Nanobody design against a ChsH2 rubredoxin-like zinc ribbon protein

This site posed the problem of covering nonpolar side chains interspersed with charged ones, on a surface formed mostly by beta strands. Isoleucine, leucine, phenylalanine and methionine lay beside acidic and basic groups, which are costly to remove from water. The target was a ChsH2 rubredoxin-like zinc ribbon domain-containing protein from Nitrososphaerota, possibly a single domain of it. All structures and binding outcomes here came from computation, and none from experiment.

Target sequence: MSFESELKKGRFAVGQCTKCNRVSWPPSESCNNCFGEMVQRPVKEPGTIIECSAIDGKAFAMAEFEGVIRILGSIPEKNLEPGHKVKITRCGFDQTPKFTFALI

Starting nanobody: QVQLQESGGGLVQAGGSLRLSCAASGSTSGIIGMGWYRQAPGKQRELVAHSFIGIGPIYADSVKGRFTISRDNAKNTVYLQMNSLKPEDTAVYYCNAINWTRAGRFEQYWGQGTQVTVSS

The two are predicted to dock like this:
């Protein structure tokens, strides 16, 4: 299953190694650490805002999931700070992955 | 280091069209957004349009419906199609890129600017 097709269905799936449990995204066919088999599963939430900014009052953030997965997304809420917890409310794929977050 | 080169500016009559281009070179792998600002004489620099990988485009209210931003990620190039130009669109147009650094911060880079002059 490709990560693009999962995103088009609104599902954010990450890769996890069955041997060393390392998580990565996009999913690879084999683990970069131990070359073990990778399986795909839904990302574990919440994520944490690492950095945030805004252009013309429209906020965006880099959020980190599972300590290693960093993705850029838009956020409709105001007054964002690094350290705030987020969930993914929408994801998709249109030429690139697309993500929308909400504060928890 | 990221270098930005604008092109496509010039003189045009009101109601006309121009297409601006901005090509990024150097260490471009961290670029997450590219866009356009403009500055008229005696005015502060203002957002025109911006495009992010992973987020939809952003437009200033004054250009919505007239300007369209697009991006060619393979060429690290952003375009601004400017239609129905008005004298108030006269400004130096600056390319902007937003980079996500390994230090976990957003950084901005700016081009040298290209002049757009709209005559009545």
């Amino acid at each position: 299953m490709s990560f693009e097709s999962e995103l088009k269905k609104g599902r954010f799936a990450v890769g996890q190694c069955t041997k060393c449990n390392r998580v990565s995204w996009p999913p690879s066919e084999s683990c970069n650490n131990c070359f073990g088999e990778m399986v795909q599963r839904p990302v574990k939430e919440p994520g944490t805002i690492i950095e945030c900014s805004a252009i013309d009052g429209k906020a965006f953030a880099m959020a980190e999931f599972e300590g290693v997965i960093r993705i850029l997304g838009s956020i409709p809420e105001k007054n964002l700070e690094p350290g705030h917890k987020v969930k993914i409310t929408r994801c998709g794929f249109d030429q690139t992955p697309k993500f929308t977050f909400a504060l928890i | 280091q990221v270098q930005l080169q604008e092109s496509g500016g010039g003189l045009v009559q009101a109601g006309g069209s121009l297409r601006l281009s901005c090509a990024a070179s150097g260490s471009t792998s961290g670029i997450i957004g590219m866009g356009w600002y403009r500055q008229a004489p005696g005015k502060q620099r203002e957002l025109v349009a911006h495009s992010f990988i992973g987020i939809g485009p952003i437009y200033a209210d004054s250009v919505k419906g007239r300007f369209t931003i697009s991006r060619d990620n393979a060429k690290n190039t952003v375009y601004l199609q400017m239609n129905s130009l008005k004298p108030e669109d006269t400004a130096v147009y600056y390319c902007n890129a937003i980079n996500w650094t390994r230090a976990g911060r957003f950084e901005q880079y700016w081009g040298q600017g290209t002049q757009v002059t709209v005559s009545s």

Numbering is sequential along each chain and follows no antibody scheme. Each trial altered the running best, initially the starting nanobody, and was compared with it.

Trial 1. Phe52Leu, in CDR2, was predicted to bind better. Leucine lay against target Ile55 and Phe60, just as phenylalanine had. The smaller aliphatic side chain may have fitted this nonpolar patch more comfortably, although the unchanged partners did not explain the gain. Leu52 was carried forward.

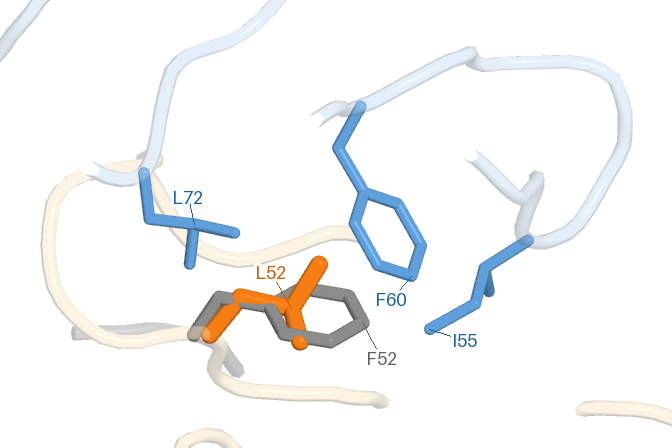
Phe52Leu with target Ile55, Phe60 and Leu72, showing the old side chain in gray, the new one in orange and target residues in blue. Here and below, any dashes link polar atoms that lie close in one sampled model; a bond that most other predictions lack is treated as absent in the text.

Trial 2. Gly104Arg, in CDR3, left predicted affinity about the same. Glycine had only grazed target Ile50 and Glu51. Arginine rested on target Ile50 and formed a salt bridge with Glu64, but also approached the target's positive Arg70, so attraction and repulsion may have cancelled. It was not kept.

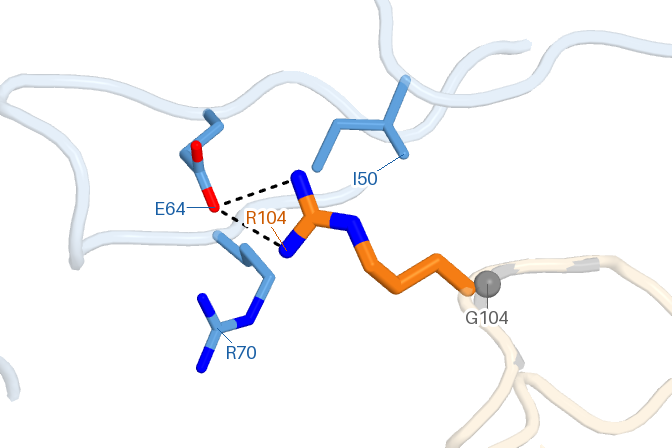
Gly104Arg with target Ile50, Glu64 and Arg70.

Trial 3. With Gly56Asp in CDR2 and Phe106Ile in CDR3, predicted affinity decreased sharply. Binder Asp56 formed a salt bridge with target Arg90, and CDR2 gained backbone hydrogen bonds. However, binder Phe106 had spanned target Glu51, Cys52, Ser53, Phe60 and Leu72, of which isoleucine reached only Glu51 and Phe60. Losing the ring was a plausible cause, but this trial did not separate the replacements. Both were dropped.

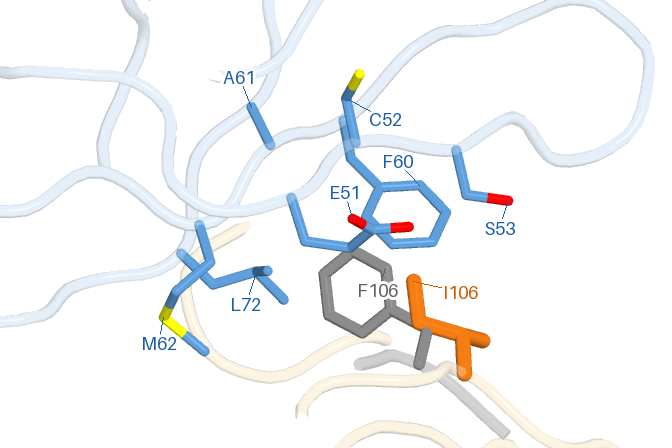
Phe106Ile with target Glu51, Cys52, Ser53, Phe60 and Leu72.

Trial 4. Gly56Asp alone made little difference to predicted affinity and was not retained. Like glycine, aspartate only brushed target Lys98, and the salt bridge did not recur, though binder Gly54 gained a backbone hydrogen bond with target Phe99. This neutral result pointed to Phe106Ile as the likely source of the previous loss.

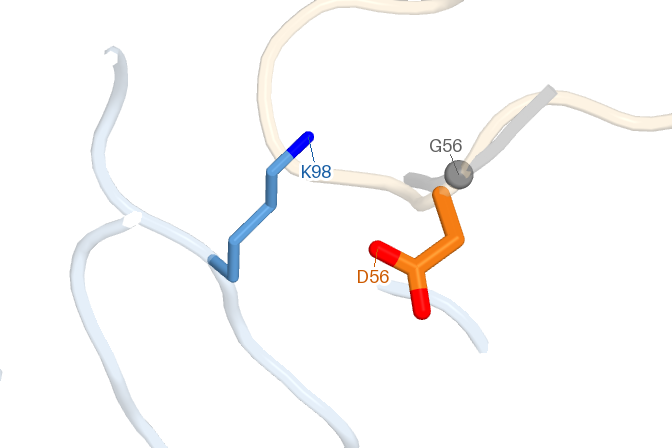
Gly56Asp with target Lys98.

Trial 5. Trp100Leu, in CDR3, was predicted to bind worse. The broad indole had covered target Ile50, Glu51 and Met62, whereas leucine reached only Met62. Binder Ile98 also lost its packing against target Ile55, as did binder Phe106 against target Leu72. A new hydrogen bond from the Phe106 backbone to target Glu51 apparently could not offset the reduced coverage, and tryptophan stayed.

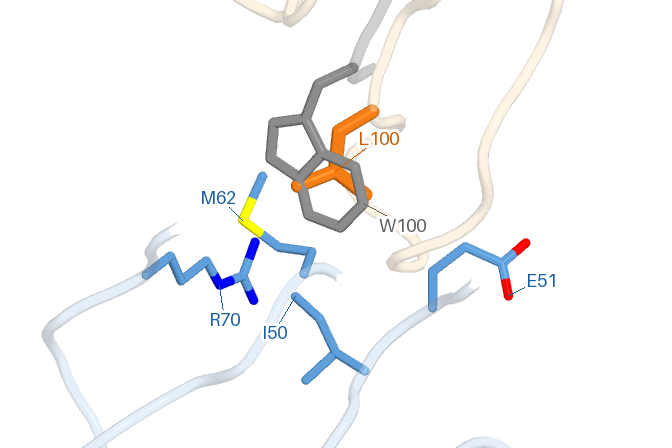
Trp100Leu with target Ile50, Glu51, Met62 and Arg70.

Trial 6. Leu52Arg caused a large decrease in predicted affinity. Leucine had sat against target Ile55 and Phe60, but arginine could not be placed reliably in the model. A charge probably suited these nonpolar neighbours poorly, though no dependable contacts were available to confirm that. Leu52 remained.

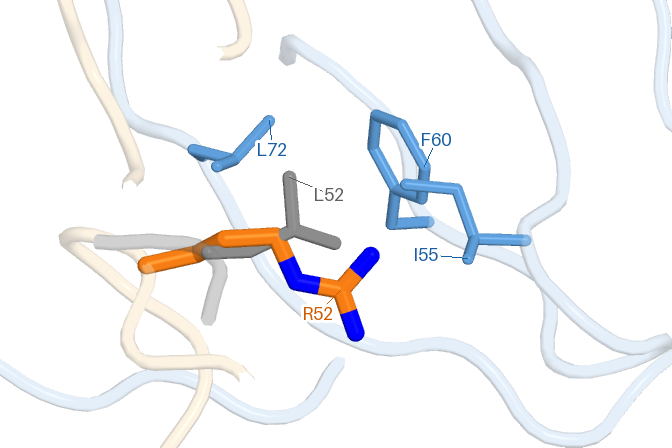
Leu52Arg with target Ile55, Phe60 and Leu72.

Trial 7. The design combining Gly54Phe in CDR2 with Phe106His was predicted to bind far worse. Binder position 54 exchanged a backbone hydrogen bond to target Thr96 for packing against target Phe60, Leu72 and Gly73, while binder Ile55 lost its hold on Phe60 and Gly73. The more polar histidine touched and hydrogen-bonded to target Glu51 but gave up phenylalanine's other partners. Either replacement could have contributed, and neither was kept.

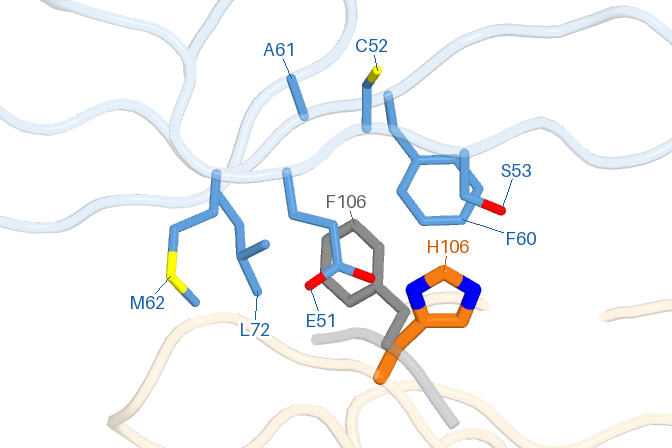
Phe106His with target Glu51, Cys52, Ser53, Phe60 and Leu72.

Trial 8. After Tyr59Lys, in CDR2, predicted affinity was essentially unchanged. Tyrosine had only skimmed target Asp56, and lysine found no lasting partner despite carrying the opposite charge. The position appeared peripheral, and the running best stood.

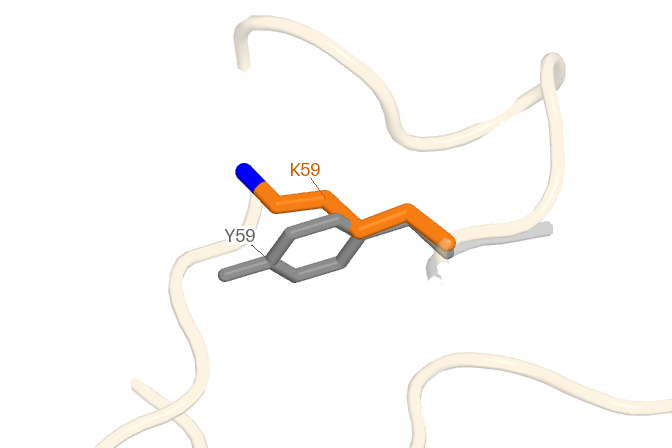
Tyr59Lys, with no target residue near enough to draw.

Trial 9. Gly54Leu and Ile55Leu, together in CDR2, gave about the same predicted affinity. Binder Leu54 lost the backbone hydrogen bond to target Thr96 and took over the target patch of Phe60, Leu72, Gly73 and Ser74 from binder position 55, which shifted to target Lys58. Binder Ile32 and Ile53 gained contacts too, but the loop seemed mostly to have covered the same surface with a different residue. The pair was set aside.

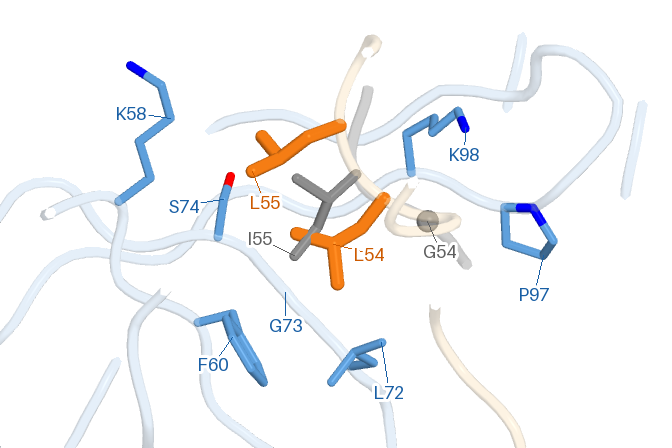
Gly54Leu and Ile55Leu with target Lys58, Phe60, Leu72, Gly73 and Ser74.

Trial 10. Gly104Pro decreased predicted affinity. Proline pressed against target Ile50, which glycine had hardly reached, and binder Gly54 gained backbone hydrogen bonds with target Pro97 and Phe99. These gains did not explain the loss; proline's restricted backbone may have suited CDR3 poorly. It was discarded.

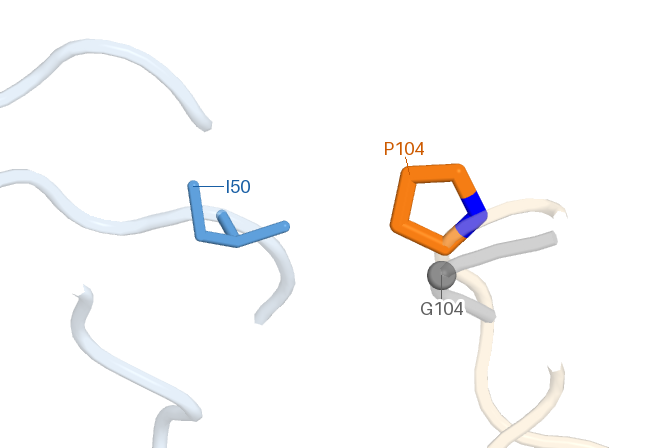
Gly104Pro with target Ile50.

Trial 11. Gly104Leu increased predicted affinity. In place of glycine's glancing contacts, leucine packed against target Ile50 and Arg70, and the backbone of binder Phe106 gained a hydrogen bond to target Glu51. Leucine plausibly supplied nonpolar coverage without arginine's charge or proline's constraint. Leu104 joined Leu52 in the running best.

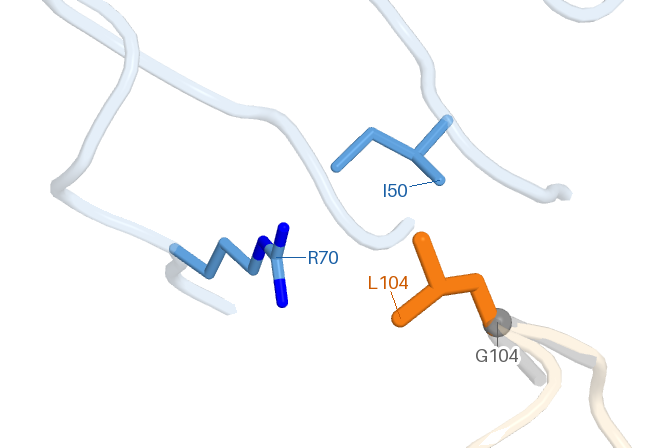
Gly104Leu with target Ile50 and Arg70.

Trial 12. Ile98Asn, in CDR3, was predicted to bind much worse. Isoleucine had leaned on target Ile55, which the polar asparagine scarcely met. Binder Leu104 also lost target Arg70, binder Phe106 lost its hydrogen bond, and binder Gly54 switched its backbone bonding from target Thr96 to Pro97 and Phe99. Ile98 may therefore have supported the wider interface as well as its own patch, and it was retained.

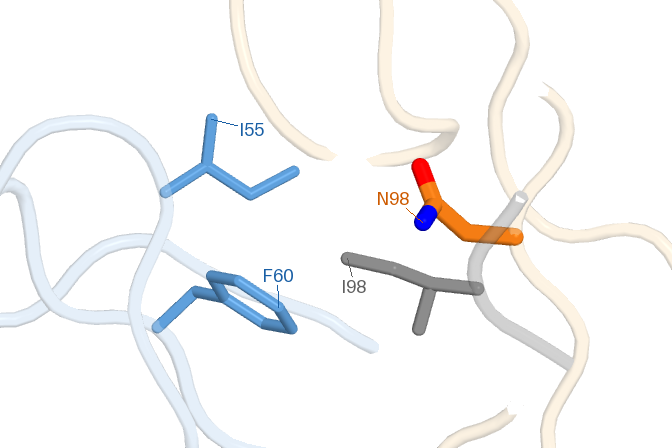
Ile98Asn with target Ile55 and Phe60.

Trial 13. With Asn99Val and Gln108Asn, both in CDR3, the design was predicted to bind better. Neither position touched the target consistently before or after, so contacts offered no explanation. An effect on loop shape was possible, but neither replacement could be credited alone. Both entered the running best.

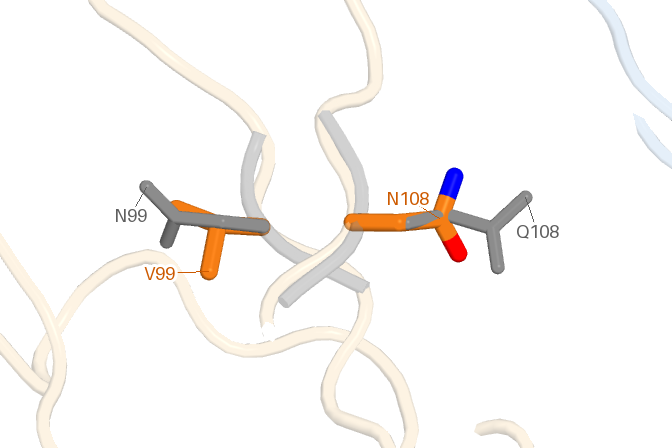
Asn99Val and Gln108Asn, with no target residue near enough to draw.

Trial 14. Ile32Phe, in CDR1, lowered predicted affinity greatly. Phenylalanine kept isoleucine's contact with target Leu72 and added Met62, while binder Phe106 lost its hydrogen bond to target Glu51. Because Phe106 also lay against Leu72 and Met62, the added ring may have crowded it. Ile32 stayed.

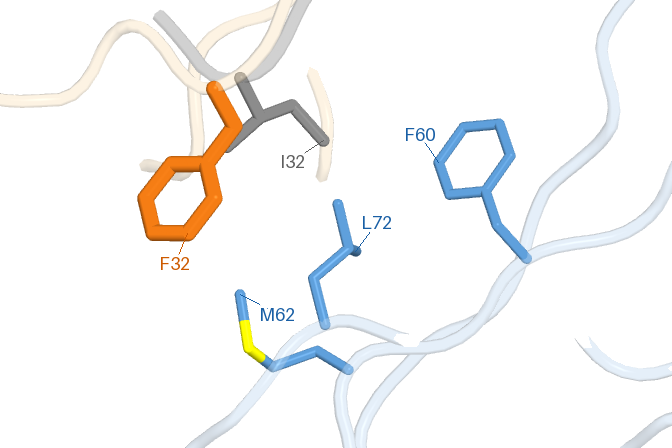
Ile32Phe with target Phe60, Met62 and Leu72.

Trial 15. Tyr59Asp had no appreciable effect on predicted affinity and was not adopted. Aspartate, like tyrosine, made only marginal contact with target Asp56. Tolerance of both charges suggested that this binder position contributed little to the interface.

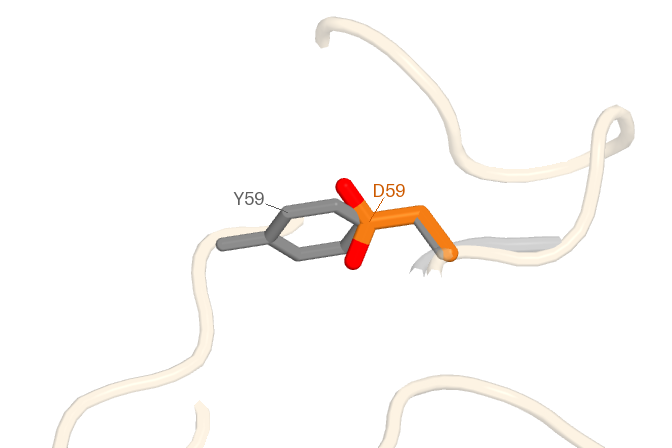
Tyr59Asp, with no target residue near enough to draw.

Trial 16. Leu104Ile was predicted to bind far worse. Isoleucine still met target Ile50 but no longer Arg70, and the hydrogen bond between binder Phe106 and target Glu51 disappeared. Since the two side chains are isomers, shape was the likely cause: branching next to the backbone may have altered reach or loop conformation. Leucine was kept.

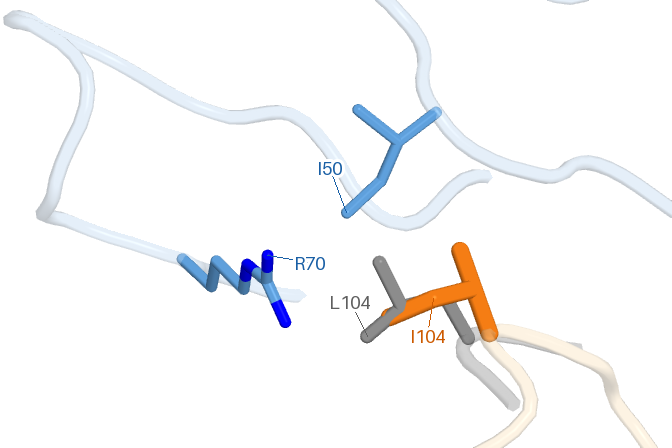
Leu104Ile with target Ile50 and Arg70.

Trial 17. Phe106Asp brought a steep decrease in predicted affinity and was rejected. In the running best, phenylalanine contacted target Glu51, Cys52, Ser53, Phe60, Ala61, Met62 and Leu72. Aspartate surrendered that packing and the backbone hydrogen bond, and put a negative charge near target Glu51. Binder Trp100 also lost target Ile50. Lost coverage and repulsion probably acted together.

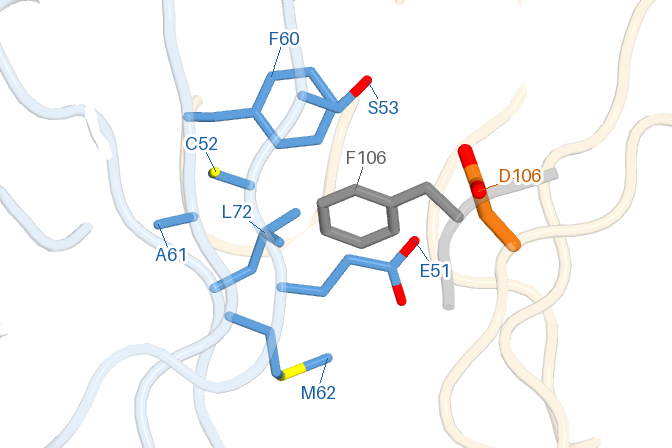
Phe106Asp with target Glu51, Cys52, Ser53, Phe60, Ala61, Met62 and Leu72.

Trial 18. With Phe106Leu, the design was predicted to bind much worse. Of the ring's partners, leucine retained only target Glu51 and Phe60. Hydrophobicity alone thus seemed insufficient, and the position appeared to need a broad, flat, nonpolar ring. Phe106 remained.

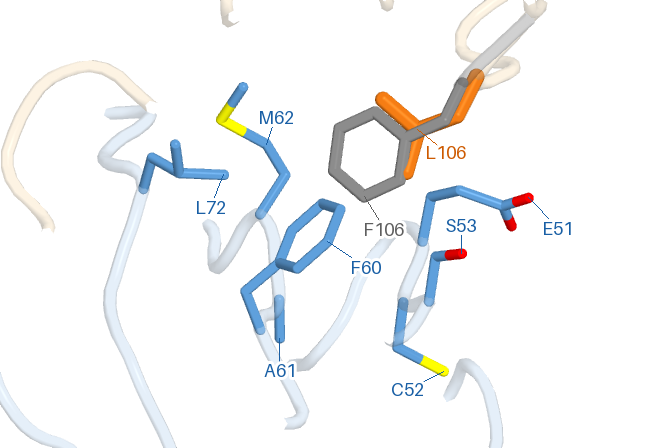
Phe106Leu with target Glu51, Cys52, Ser53, Phe60, Ala61, Met62 and Leu72.

Trial 19. Trp100Ala reduced predicted affinity and was not carried forward. Tryptophan had covered target Ile50, Glu51 and Met62, whereas alanine hardly reached even Met62. As with leucine at this position, the smaller side chain probably left too much surface uncovered.

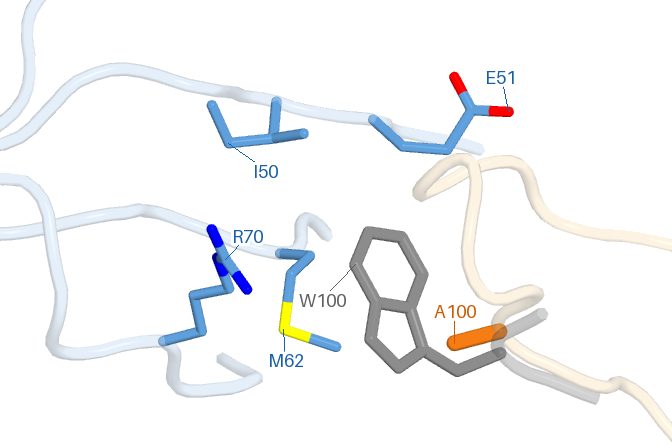
Trp100Ala with target Ile50, Glu51, Met62 and Arg70.

The overall best design carried Phe52Leu, Asn99Val, Gly104Leu and Gln108Asn. It was predicted to bind far better than the starting nanobody, and its interface was modelled with confidence.

Final sequence: QVQLQESGGGLVQAGGSLRLSCAASGSTSGIIGMGWYRQAPGKQRELVAHSLIGIGPIYADSVKGRFTISRDNAKNTVYLQMNSLKPEDTAVYYCNAIVWTRALRFENYWGQGTQVTVSS

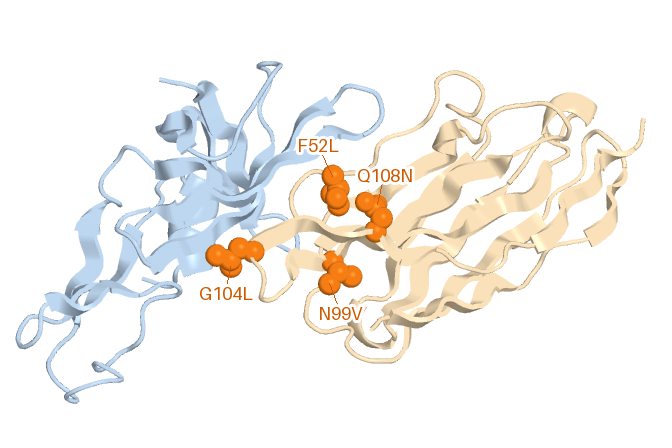
The final complex, with the target in pale blue, the binder in pale orange and side chains that differ from the start as orange spheres.

The predictions favored closely fitted nonpolar side chains across the target's strands. In the binder's CDR3, they favored phenylalanine at 106 over the target surface around Glu51, Phe60 and Leu72, tryptophan at 100 over target Ile50 and Met62, and leucine at 104 against target Ile50 and Arg70. Target Ile55 was best served by the binder's aliphatic Leu52 and Ile98. Binder Ile32 and Ile55 covered target Leu72, and the binder pair Val99 and Asn108 helped without steady contact.

The predictions argued against shrinking the binder's aromatic residues at 100 and 106, placing polar or charged groups at 52, 98 or 106, adding a bulky ring at 32, or using proline or isoleucine at 104. Charges introduced alone at binder positions 56, 59 and 104 brought no predicted benefit, and extra contacts did not reliably raise predicted affinity.